Student: A tyrosine, able both to pack and to hydrogen-bond, sits on a strand of our target, bacterial histidine triad nucleotide-binding protein 1. The binder is a nanobody, numbered sequentially along its chain rather than by an antibody scheme.

Target: MGEKGITRDRAGLASTCEFYCEKILKGLLDVPVYFENDQVFAFHHTNPIWENHVVLLPKRHIESLITLEEADNDLLLELMRTAKMIASDFMVRCGAARVYTNLGEYQSSKHLHWHIGCGKQLRPY

Starting nanobody: EVQLVESGGGLVQPGGSLRLSCAASGFTSIPPAMGWFRQAPGQEREFVAAIEGFEGTTDYSDSAEGRFTISRDNAKNTVYLQMNSLKPEDTGVYFCAREGRTRRSKTYDVWGQGTQVTVSS

Predicted complex (target, then binder):
Amino acid sequence: MGEKGITRDRAGLASTCEFYCEKILKGLLDVPVYFENDQVFAFHHTNPIWENHVVLLPKRHIESLITLEEADNDLLLELMRTAKMIASDFMVRCGAARVYTNLGEYQSSKHLHWHIGCGKQLRPY
Amino acid sequence: EVQLVESGGGLVQPGGSLRLSCAASGFTSIPPAMGWFRQAPGQEREFVAAIEGFEGTTDYSDSAEGRFTISRDNAKNTVYLQMNSLKPEDTGVYFCAREGRTRRSKTYDVWGQGTQVTVSS
């Protein structure tokens, strides 16, 4: 499995792309969809940190924010457009939102993804 | 757990208007796709209108097009059905429903109890 063990909500030190590349994007783990188009996928986190917690990722494999290249600029713009739309919705619902992406040992899986969250915090992150 | 509660039904003359509300509770994810359905006695439940999640695109049955308007207030987690130019054939119990969507499935999986609409002189 891409995420090893039930306590894998902290950054994984030896994480692979298996969770996002194999389980989420190939549909092996069926998740509630927030938004999807040809380039990006956003879904409701199955173990949310906040009452409203969406994970946004590109469908094409990119390891992290710092491995983006100039050929990825159009994809990055689409990711940021989508993040803006989700965060705007969360601002209407909650009055505040968090938008972030982890790098390196803070990533639980080696596929670029943003966390977008608002509302009451349900567990530590 | 998600719960849907309809309100705003009642007795109205032909040509009149009603605004139905569907208040959602227990939602932790937005925007859901939502729909309105109606059922006359002895009839199958039929589609009236839907509003899609993220962009809010709307769809209507032939009988509702031009007379009914579905809308949503995300801050209140409430979906509305504005019904104008009501006819006796609009009489029935009106239900709102949430469409559960995963990558594998799309179905209306949460339903309200319904609100009665009666159009008669």

What does an outcome mean here?

Tutor: Every structure and outcome reflects how a prediction model sees the interface, and none is measured.

Student: Round 1 tries R103E+R104L in the binder's CDR3 loop. What do those arginines touch, and what happens?

Tutor: The starting nanobody has no reliable placement, so its contacts are unknown. Computed binding goes down, and the variant is unplaced too.

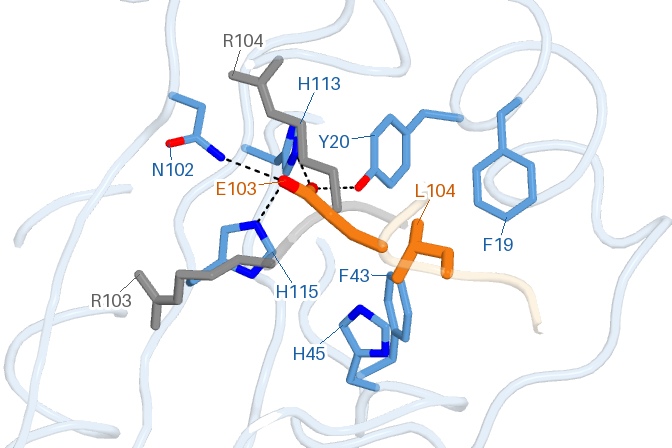
R103E+R104L near target Phe19, Tyr20 and His113, with the old binder overlaid on the new pose, old side chains gray, new ones orange and target residues blue. The close-ups each come from a single predicted structure, whose polar contacts are dashed; the text goes by what most predictions agree on, which may be fewer bonds.

Student: Round 2 pairs CDR1 with CDR3: S29T+I30L+R103K?

Tutor: Though the edits are conservative, computed binding goes down, with no dependable contacts to say why.

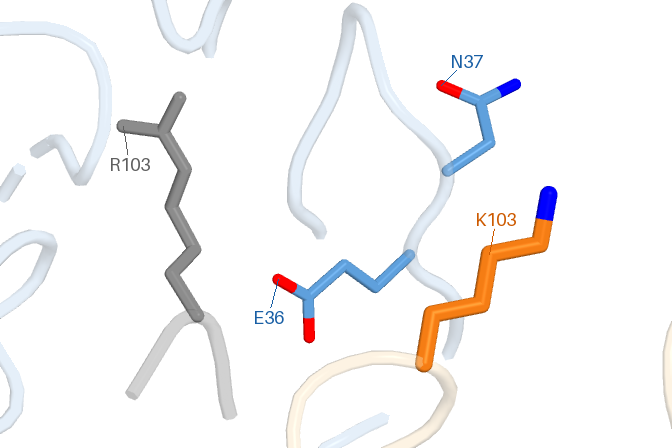
R103K, overlaid near target Glu36 and Asn37.

Student: What about T28H+T102N+R103L in round 3?

Tutor: Computed binding goes down again, and the placement stays uncertain.

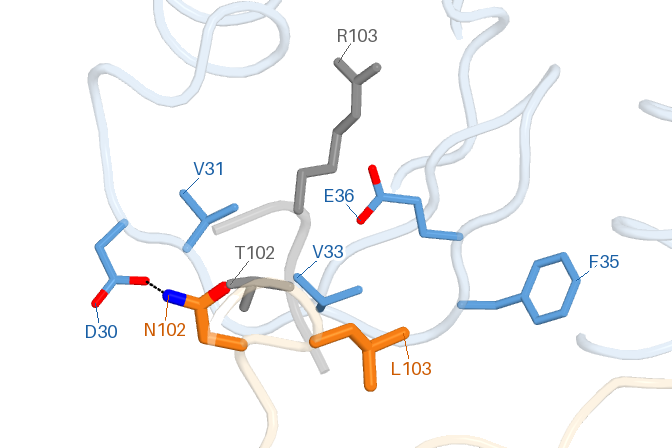
T102N+R103L, overlaid near target Asp30, Val33 and Glu36.

Student: Round 4 brings larger side chains, S29F+T102R.

Tutor: With them computed binding goes down, and no trustworthy pose emerges.

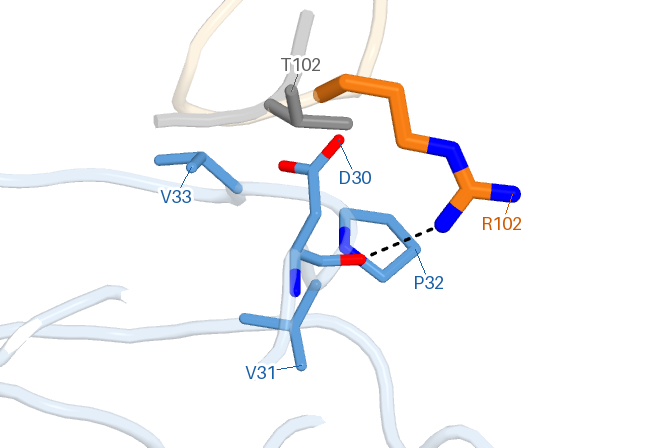
T102R beside target Asp30 through Val33.

Student: And round 5, I30R+P31I+R103I?

Tutor: Down goes computed binding. Every replacement of binder Arg103 so far loses, but always alongside other edits, so the blame is unclear.

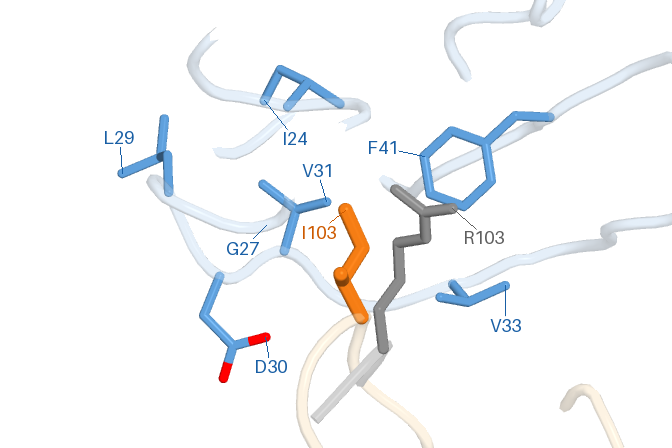
R103I near target Ile24, Asp30 and Phe41.

Student: How does S29L+P31N+R101V fare in round 6?

Tutor: Computed binding goes down, with a structure too uncertain to interpret.

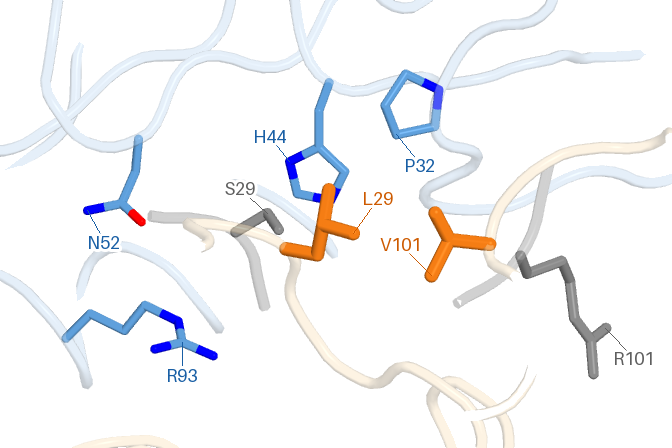
S29L+R101V near target Pro32, His44 and Arg93.

Student: Round 7 reaches into CDR2 with P31M+F54L.

Tutor: Both positions stay nonpolar, yet computed binding goes down, unexplained.

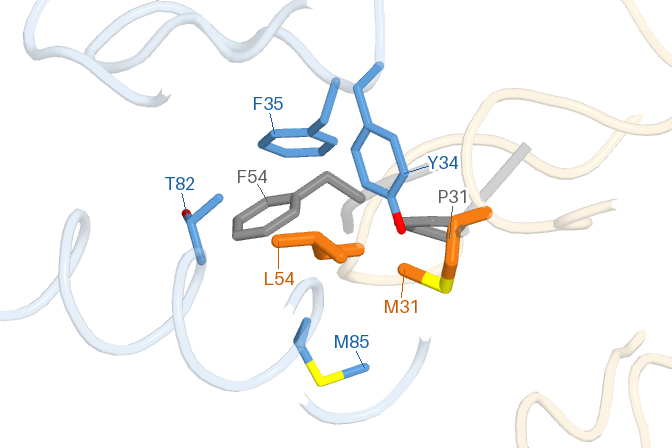
P31M+F54L, overlaid near target Tyr34, Phe35 and Met85.

Student: Round 8 alters polar residues in CDR2 and CDR3: E52D+R104N+S105K?

Tutor: Computed binding goes down, still without a settled pose. The start remains the parent sequence, the one being edited.

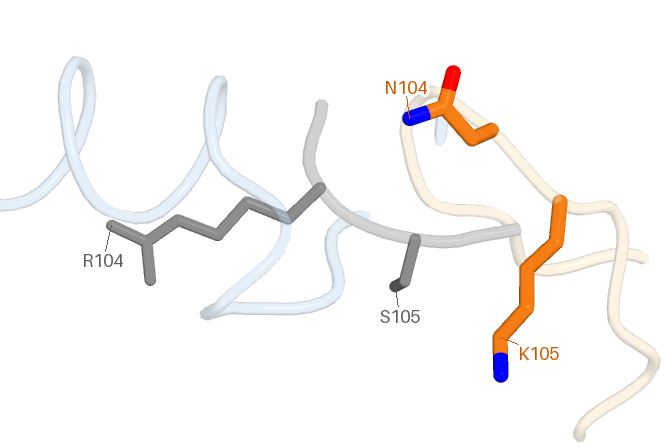
R104N+S105K in overlay, with no target residue near enough to draw.

Student: Round 9 replaces two small residues, S29I+G100F.

Tutor: Neither has known contacts beforehand. Computed binding goes up sharply, and this becomes the parent sequence. A pose now emerges, with binder Phe100 in CDR3 against target Pro32, while binder Ile29 makes no consistent contact. Aromatic rings pack well on proline, and losing glycine may stiffen the loop, but neither edit is tested alone.

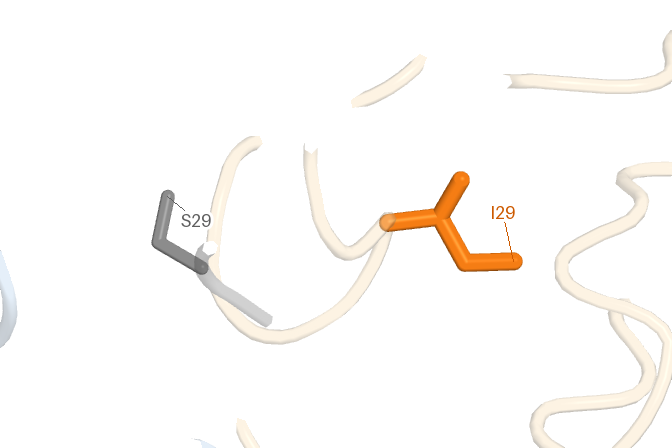
S29I in overlay, with no target residue near enough to draw.

Student: What does F27D+F54Y+F100Y do in round 10?

Tutor: Binder Phe27 has no steady partner, Phe54 rests on target Tyr34, Phe35 and Met85, and Phe100 on target Pro32. Computed binding goes down, so the edits are dropped. Binder Asp27 grazes target Glu51, Tyr54 keeps only target Met85, and Tyr100 still meets target Pro32. Binder Thr28 and Pro31 also lose target Asp89 and Tyr34, respectively. Thinner packing may explain the loss.

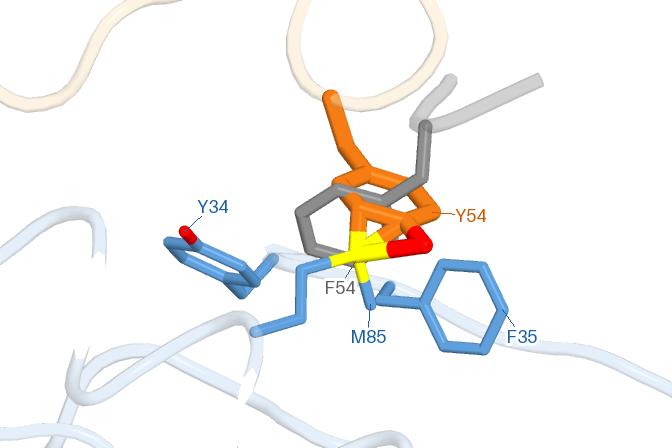
F54Y beside target Tyr34, Phe35 and Met85.

Student: And F27D+G53R+F54Y in round 11?

Tutor: Binder Gly53, like Phe27, lacks a steady partner, while Phe54 lies on that same nonpolar patch. Computed binding goes up by a wide margin, giving a new parent sequence. Binder Arg53 forms a salt bridge with Asp89 on a target helix. Binder Tyr54 covers the patch and hydrogen-bonds to target Tyr34 and Asp89. In CDR1, Asp27 and Ile29 gain backbone hydrogen bonds with target Arg93, Ile29 meets target His44, and Ile30 meets target Tyr34, though binder Thr28 and Pro31 again lose their contacts.

Since F27D+F54Y also appears in round 10, the difference lies in adding Arg53, keeping Phe100, or both. Perhaps the salt bridge holds CDR2 where the new hydroxyl can find partners.

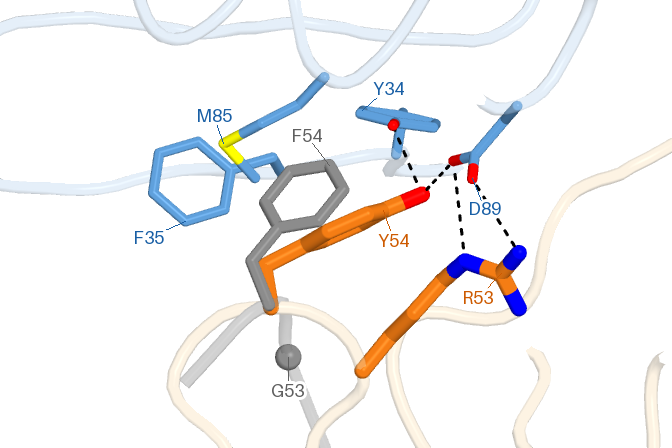
G53R+F54Y with target Tyr34, Phe35, Met85 and Asp89.

Student: Round 12 is I29L+E55G. What changes?

Tutor: Binder Ile29 touches target His44 and Arg93, and binder Glu55 only brushes target Phe35. Computed binding goes down. Binder Leu29 merely skims target Val92, and Gly55 has no stable contact. Binder Asp27 loses target Arg93, and binder Ile30 loses target His44. CDR1 seems to slip, outweighing new contacts from binder Arg53 to target Tyr34 and binder Arg104 to target Asp30. Either edit could be responsible.

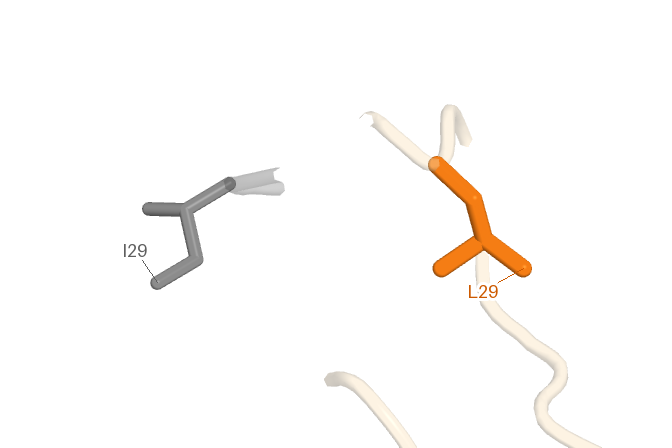
I29L in overlay, with no target residue near enough to draw.

Student: What of round 13, R53Y+R101K+R103S?

Tutor: Binder Arg53 pairs with target Asp89, and binder Arg101 bonds backbone to backbone with target Val33. Binder Arg103 bridges to target Glu36, lies against target Phe41, and hydrogen-bonds to the backbone of target Ile24 and Leu25. Computed binding goes down steeply.

Binder Tyr53 hardly reaches target Asp89. Binder Lys101 keeps the backbone bond and picks up target Glu36, while Ser103 bonds only to target Asp30 and Val31. CDR1 loses backbone bonds too. The lost reach and charge at binder positions 53 and 103 are plausible causes.

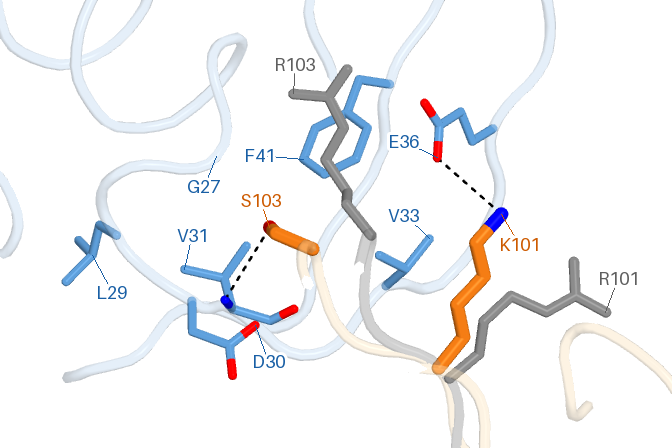
R101K+R103S near target Val31, Val33, Glu36 and Phe41.

Student: Round 14 edits all three loops, I30H+Y54L+T102I.

Tutor: Binder Ile30 nestles among target Tyr34, His44, Asp89 and Phe90. Binder Tyr54 hydrogen-bonds to target Tyr34 and Asp89, and binder Thr102 to target Asp30. Here computed binding goes down a long way. Binder His30 keeps a backbone bond with target His44 but trades its packing for contact with target Arg93. Binder Leu54 and Ile102 still pack but lack hydroxyls for those hydrogen bonds. Any of these losses could matter.

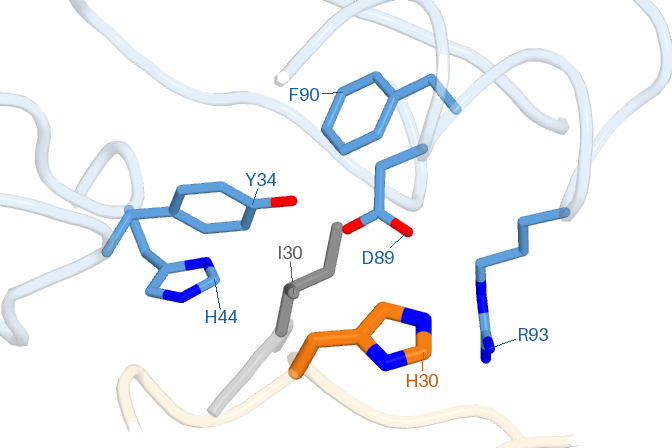
I30H among target Tyr34, His44, Phe90 and Arg93.

Student: How about D27E+F100S+R104Y in round 15?

Tutor: Binder Asp27 bonds with target Arg93, Phe100 covers target Pro32, and Arg104 touches target Asp30 and bonds to the backbone of target Gly27. Computed binding goes down heavily, and no reliable pose remains. Losing the ring at binder position 100 is a reasonable suspect, since designs with glycine there are also unplaced, but no contacts can confirm it.

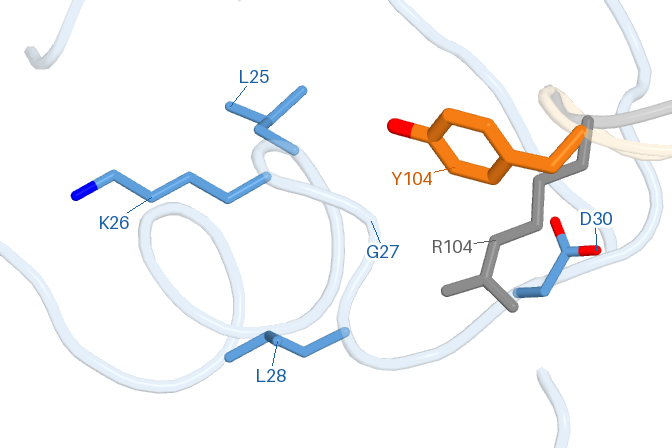
R104Y near target Lys26, Gly27 and Asp30.

Student: And round 16, I29L+F100L+R104N?

Tutor: Binder Ile29 starts against target His44 and Arg93, Phe100 against target Pro32, and Arg104 against target Gly27 and Asp30. Computed binding holds about level, and the parent sequence stays. The replacements preserve those contacts, with binder Leu29 adding target Pro32 and Asn104 a hydrogen bond to target Asp30. Binder Arg103 loses its bonds to target Ile24 and Asp30, so gains and losses may cancel. Leucine at position 29 evidently need not dislodge CDR1.

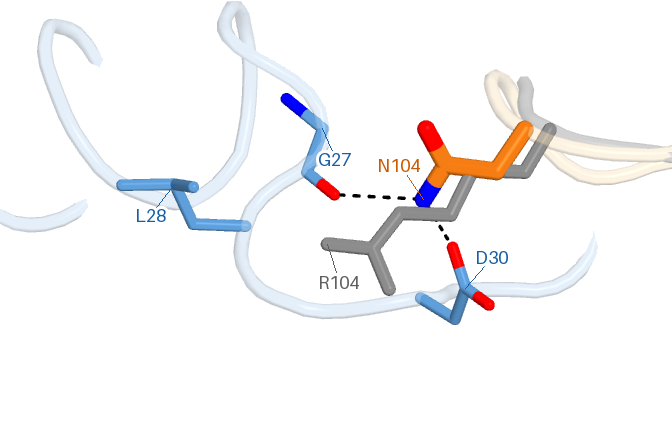
R104N beside target Gly27, Leu28 and Asp30.

Student: Which design comes out best overall?

Tutor: The one from round 11, carrying F27D+S29I+G53R+F54Y+G100F. Its computed binding is far above the start's, and its interface is predicted with moderate confidence.

Final nanobody: EVQLVESGGGLVQPGGSLRLSCAASGDTIIPPAMGWFRQAPGQEREFVAAIERYEGTTDYSDSAEGRFTISRDNAKNTVYLQMNSLKPEDTGVYFCAREFRTRRSKTYDVWGQGTQVTVSS

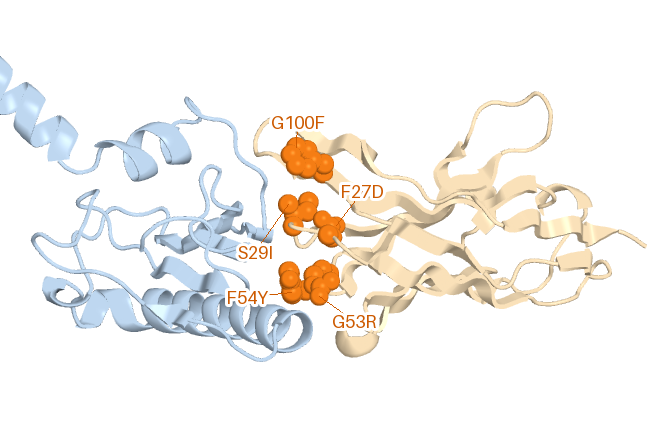
The whole final complex, target pale blue and binder pale orange, with side chains that differ from the start as orange spheres.

Student: So what does this target want from a binder?

Tutor: Because the edits come in groups, each position's role is an inference. The predictions favor packing around target Tyr34, with positive charges and hydrogen-bond donors facing the target's acidic residues. In CDR1 and CDR2, that means aliphatic side chains at 29 and 30, arginine at 53 for target Asp89, and alongside it tyrosine at 54 to pack and hydrogen-bond.

In CDR3 they favor a sizeable nonpolar residue at 100 against target Pro32, backbone pairing from 101 to target Val33, threonine at 102 for target Asp30, and arginine at 103 for target Glu36 and Phe41. Leucine at 100 and asparagine at 104 appear tolerated in the combination tried. The predictions discourage combinations that shrink 100 or 103 to serine, remove the charge at 53, make 30 polar, or strip the hydroxyls from 54 and 102.